Student: The target is a YbaK/aminoacyl-tRNA synthetase-associated domain-containing protein: MTQAIEETVRRRLEQLGVEHQLIPCDPELADTAAFCAAYGYALEDSANTILVVGKSTPPRYAVCVVLAVNRLDVNRVVRDRLGVRRASFASAEETSDLAGMMLGGVTVFGLPPGLPVWVDARVMERERIVLGGGSRSVKVEASPAILRAIPGVEVVEGLAR

The starting design is a 70-residue minibinder: MTRRQRREQRRFIRKLRRVSRDLLENFPGNKEIIEALFDFLIEIVRRGDLTDDDYDEVDDMVNDLYLKLN

Predicted starting complex, target first:
């Protein structure tokens, strides 16, 4: 299961054709703060990938990419963009069902078609970023330009506070 | 408390408990921090009399921890 998603992510990164590095990491050090401290990355260059659900019938989802030092604006910006009255972080079960990924390992690389991907504009201001790699055993380092290579990705001003 | 306020309180506590469970199951090395924050926030919400701004502040604290771990 974890190896399958890692392989999917690796294949998608190769298909994008954009320069990147895969960083193997100790799963016990995969949370953002531990990873940055142990592997020598600035927290300001770490980008977190978060699945958000809007309460509707059927539920509406978006994948949001924001810097770890910022706050995703779920209760206003994401809610309004989804067109719902309430939004929240998707459950671990929803994340597994929709993306095949666990919390702490969510990535934009290898998502099923049809999930909107929104990137906070400040992410694009970094020279290099570190992103989840689909599991807690690997991260992806690349220029934020790699996110624009993903079809349908939108850069959003003020997605994060 | 009004009926609407009680409904909002119950809904919010259910959300806090769900998020706490997800984090505890996926980040066991952070158990103490997760439990401390969520126990504190649930008690605040349970006592009642929260304004909309108070709920937003609780959400901000949850969001800060959620993003730090993920």

Where do they meet?

Tutor: Binder helices 1 and 3 face the target's hydrophobic Ile50, Phe89 and Leu103, along with its polar Asn48 and Asn75 and basic Arg71, Arg86 and Arg161. All structures and binding outcomes here are computed predictions, not measurements.

Student: Is L67R a downgrade from the starting design, our first incumbent?

Tutor: Yes, a large predicted downgrade. Binder Leu67, on helix 3, lies against target Ile50 and Arg71. The variant has no reliable placement, perhaps because arginine brings positive charge beside that Arg71.

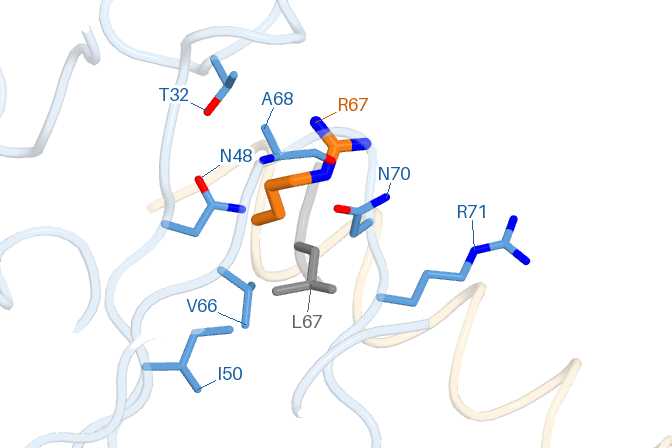
L67R near target Ile50 and Arg71, with the old side chain gray, the new orange and target residues blue. The close-ups each come from a single predicted structure, whose polar contacts are dashed; the text follows the consensus of the predictions, so the two can differ.

Student: How does D59I+Y66W alter recognition of the target?

Tutor: Predicted recognition worsens. On helix 3, binder Asp59 hydrogen-bonds to target Asn75, and binder Tyr66 touches target Ile50 and Phe89. The variant cannot be placed confidently, and neither change can be blamed alone.

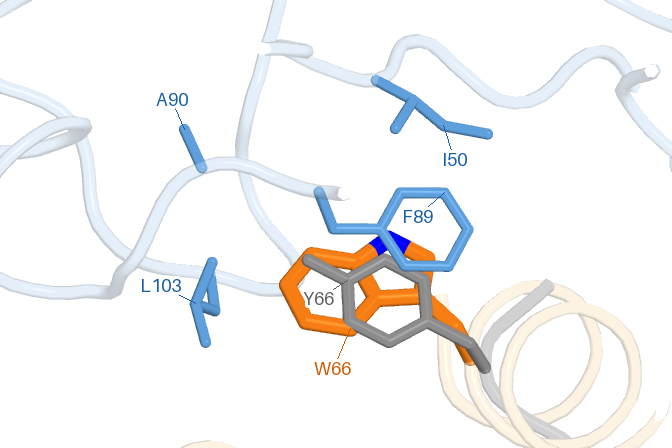
Y66W beside target Ile50, Phe89 and Leu103.

Student: Does R11W+N26F give the target a stronger partner?

Tutor: No, an equivalent one, as modelled. On helix 1, binder Trp11 touches target Arg86 as arginine does, while binder Phe26 extends from target Leu103 to Ala92 and Met102. Losses elsewhere, including a salt bridge to target Arg71, may offset that.

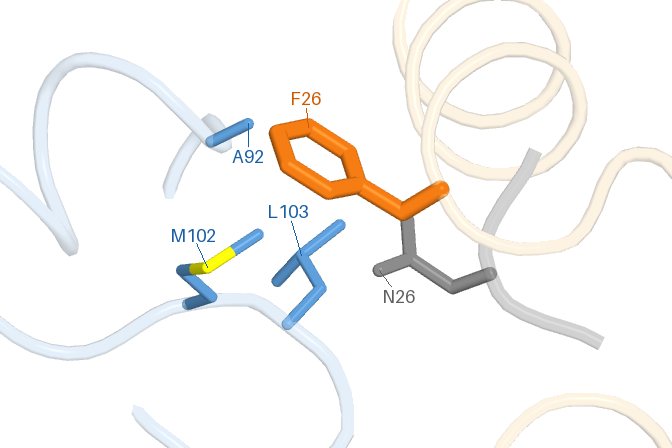
N26F with target Ala92, Met102 and Leu103.

Student: What is the net effect of L67Q on binding?

Tutor: Essentially none is predicted. Binder Gln67 still touches target Ile50 and hydrogen-bonds to the target's Asn48 and nearby backbone. Those bonds may just repay the cost of burying a polar group.

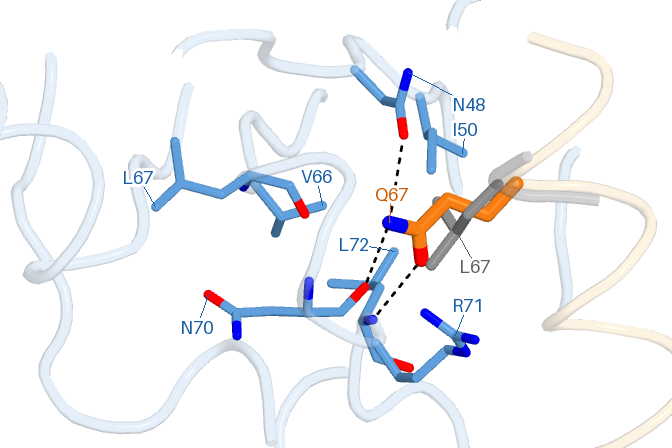
L67Q among target Asn48, Ile50 and Leu72.

Student: Should Y66W+N70L count as a downgrade?

Tutor: No, a large predicted upgrade, and the new incumbent. Binder Trp66 keeps target Phe89 and trades Ile50 for Ala90 and Leu103. At the binder's tip, Leu70 gives up asparagine's contacts with target Ile50 and Gly104, instead resting on Asn48 and bonding through its backbone to Arg136. Extra hydrophobic burial may help, but this round isolates neither change.

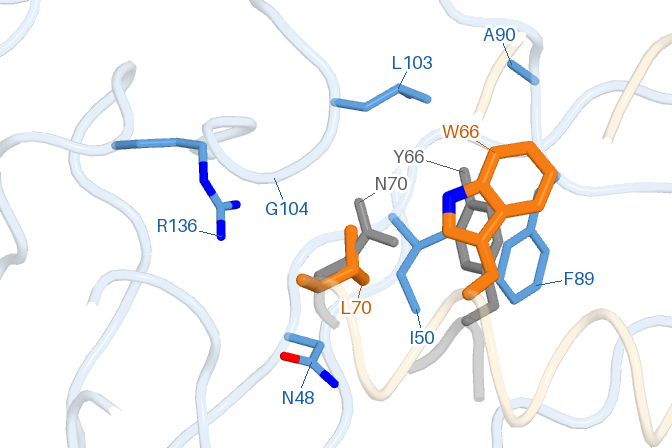
Y66W+N70L with target Asn48, Phe89, Leu103 and Arg136.

Student: What does D56T do to recognition?

Tutor: Predicted recognition is unchanged. Binder Thr56, on helix 3, settles against target Asn75, which aspartate only grazes. Elsewhere, bonds to target Thr32 appear while those to Arg71 and Arg136 are lost, plausibly an even trade.

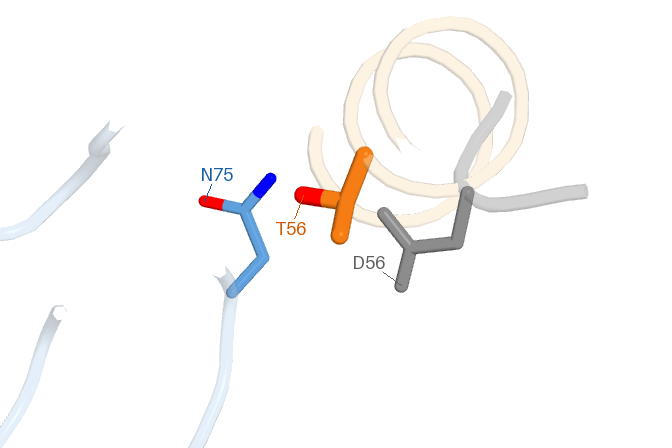
D56T beside target Asn75.

Student: Is F27L+L70R a stronger partner than the incumbent?

Tutor: No, it is predicted to be far weaker. Binder Phe27, in a loop, covers target Leu103 and Gly104, and binder Leu70 sits by target Arg136. Reduced packing or charge repulsion could matter, but there is no trustworthy pose to inspect.

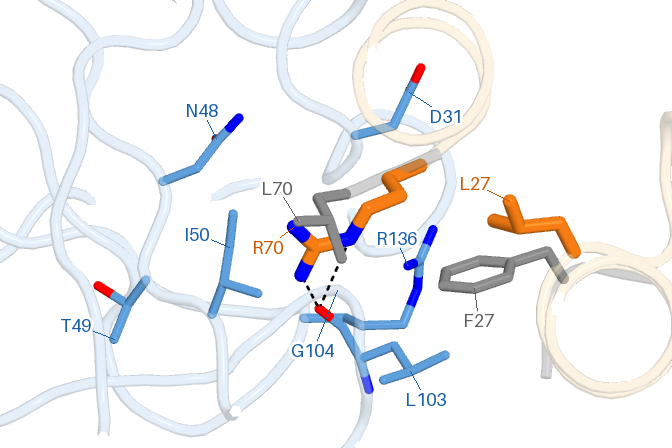
F27L+L70R near target Asn48, Leu103, Gly104 and Arg136.

Student: What is the net effect of W66M?

Tutor: A net loss in predicted binding. Binder Met66 retains target Phe89 but loses tryptophan's contacts with Ala90 and Leu103, suggesting that a broad ring spans this patch better.

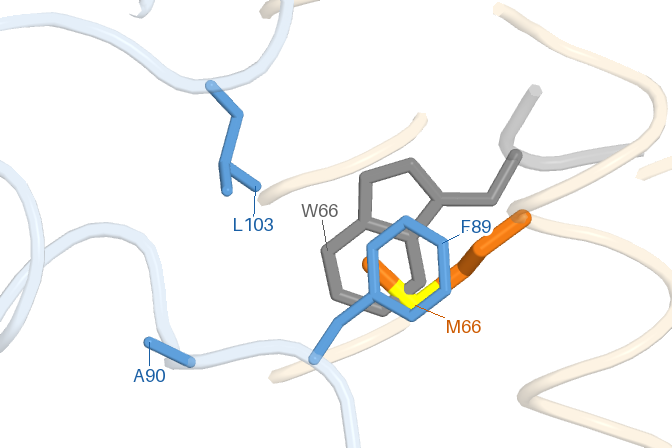
W66M against target Phe89, Ala90 and Leu103.

Student: Is R11D+L70Q a downgrade?

Tutor: Yes, a large one in the predictions. Binder position 11 makes no lasting contact before or after. Binder Gln70 loses leucine's packing on target Asn48, and its backbone bonds to Thr32 instead of Arg136. That points toward position 70 without proving it.

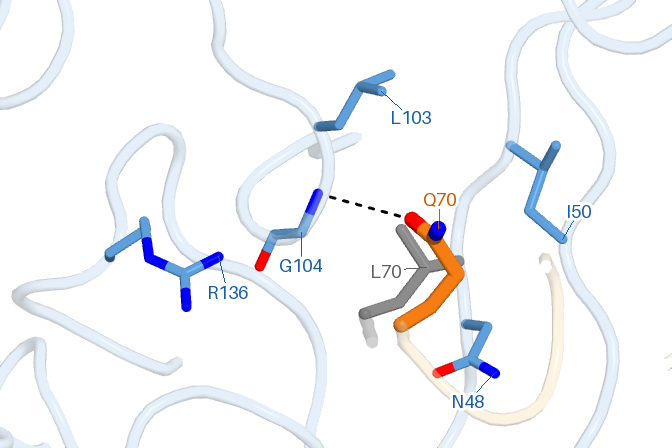
L70Q near target Asn48, Ile50 and Arg136.

Student: How does E8N+L70P alter recognition?

Tutor: Modelled recognition worsens sharply, leaving no dependable pose. Binder Glu8, on helix 1, only brushes target Arg86, so proline's constraint on the binder's tip, beside target Asn48 and Arg136, seems the likelier cause.

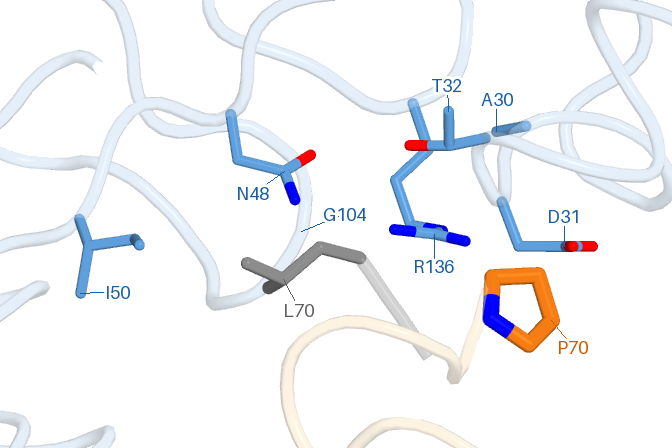
L70P laid onto the earlier design's pose, near target Thr32, Asn48 and Arg136.

Student: Does L67M make a stronger partner?

Tutor: Yes, a stronger predicted partner, which becomes the incumbent. Binder Met67 keeps leucine's contacts with target Ile50 and Phe89 and adds Asn48 and Val66. A longer, flexible, nonpolar chain seems to fill this pocket better.

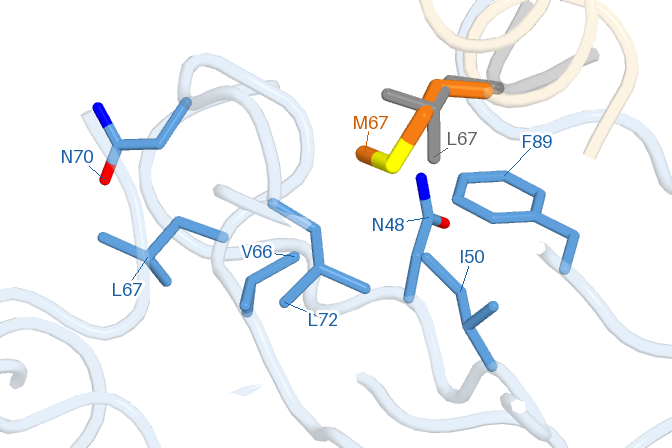
L67M among target Asn48, Ile50, Val66 and Phe89.

Student: What is the net effect of K15Y?

Tutor: A net gain in predicted binding, and it is carried forward. Binder Lys15, on helix 1, has no stable contact, whereas tyrosine rests on target Ser88. Binder Asp59 and Asp60 also gain bonds to target Asn75 and Arg76, respectively, so the benefit may be partly indirect.

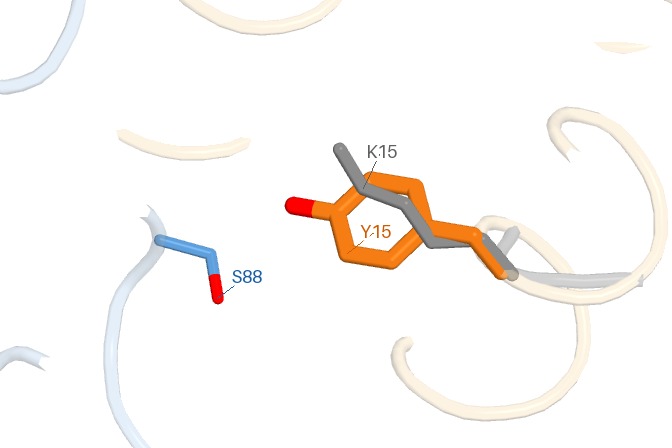
K15Y beside target Ser88.

Student: Should V19A be considered a downgrade?

Tutor: Yes, a predicted downgrade. Neither side chain at this helix 1 position steadily touches the target, so direct contacts do not explain it. Some packing on target Arg71 and Leu72 disappears, hinting that valine supports the binder's shape.

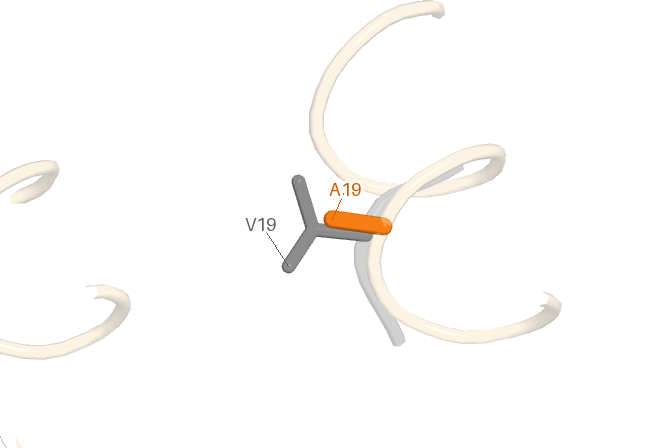
V19A, with no target residue close enough to draw.

Student: How does R4H+G29K affect recognition?

Tutor: Predicted recognition stays about the same. Binder position 4, on helix 1, remains out of contact. In the loop, binder Lys29 adds a salt bridge to target Asp31 and a bond to the backbone of target Glu28, without evident benefit.

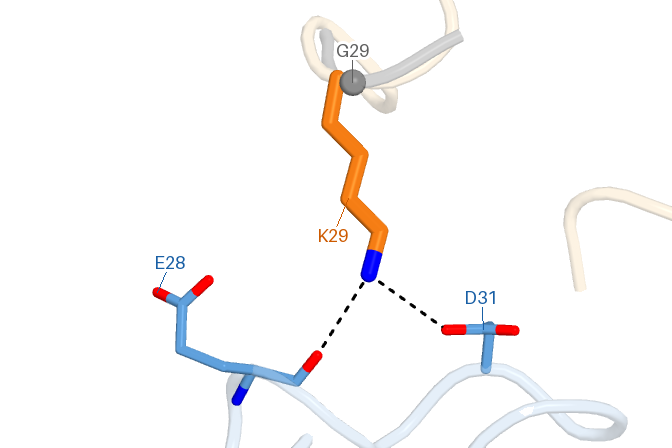
G29K near target Glu28 and Asp31.

Student: Does D22V+D64Q give the target a stronger partner?

Tutor: No, a far weaker one is predicted. Binder Asp22, on helix 1, hydrogen-bonds to the backbone of target Ala92, and binder Asp64, on helix 3, forms a salt bridge with target Arg161. Valine's side chain cannot make that bond and glutamine lacks the charge, so either could be responsible, though the variant's placement is uncertain.

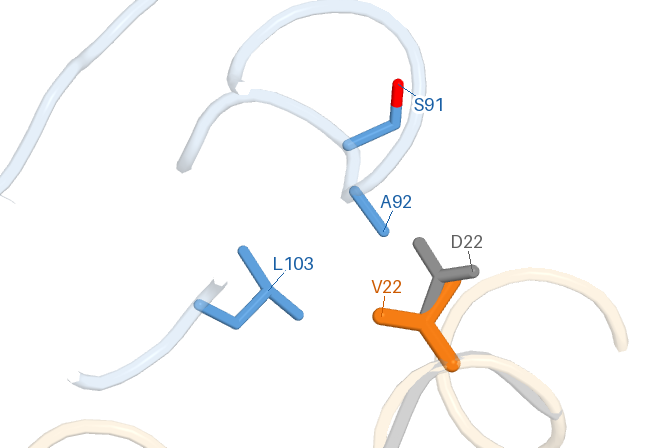
D22V laid onto the earlier design's pose, near target Ser91, Ala92 and Leu103.

Student: What is the net effect of G29K alone?

Tutor: No net effect on predicted binding. Unlike glycine, binder Lys29 reaches the target, here pairing with its Glu28. Competition from water may make such a bridge worth little.

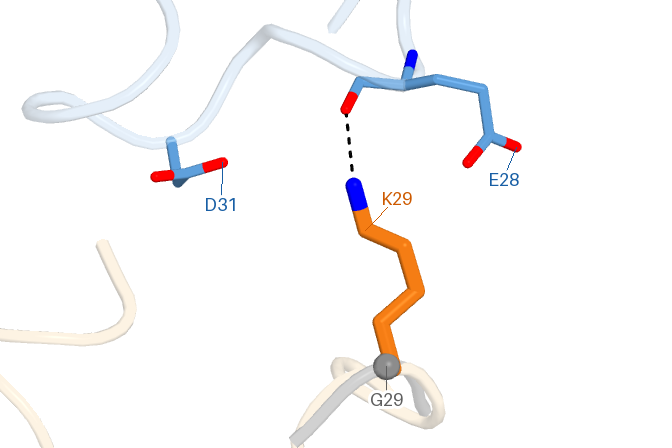
G29K beside target Glu28 and Asp31.

Student: Is F27V a downgrade from the incumbent?

Tutor: Yes, a large predicted downgrade. Binder Phe27 lies against target Leu103 and Gly104, whereas valine keeps no lasting contact, probably because it is too short. Binder Met67 also loses touch with target Arg71 and Leu72.

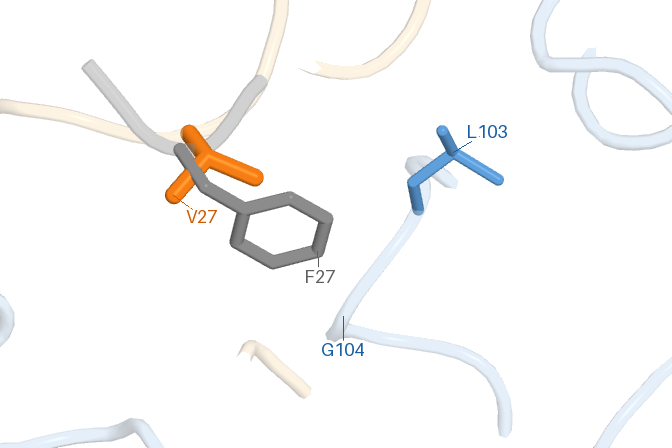
F27V near target Leu103 and Gly104.

Student: Which design is best overall?

Tutor: The one carrying K15Y+Y66W+L67M+N70L, with a confidently modelled interface and far better predicted binding than the start: MTRRQRREQRRFIRYLRRVSRDLLENFPGNKEIIEALFDFLIEIVRRGDLTDDDYDEVDDMVNDLWMKLL

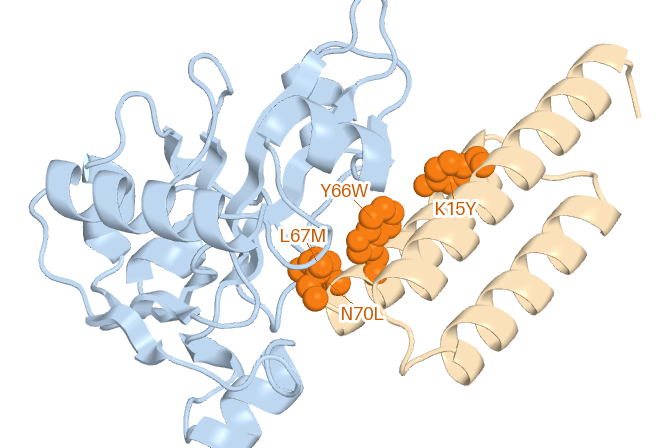
The final complex, target pale blue and binder pale orange, with side chains that differ from the start as orange spheres.

Student: So what does this target want from a binder?

Tutor: The predictions favor a hydrophobic centre: tryptophan at binder position 66 across target Phe89 and Leu103, methionine at 67 against target Ile50 and Val66, leucine at 70 by target Asn48, and phenylalanine at 27 over target Leu103 and Gly104. On helix 1, they favor binder Tyr15 against target Ser88, with binder Val19 and Asp22 retained. Around that centre, the binder's helix 3 aspartates meet target Asn75 and nearby arginines.

They disfavor arginine at binder position 67 and smaller side chains at 19, 27 or 66. Replacing binder Leu70 with arginine, glutamine or proline, or removing binder Asp22 and Asp64 together, also looks costly, though that evidence comes only from paired changes.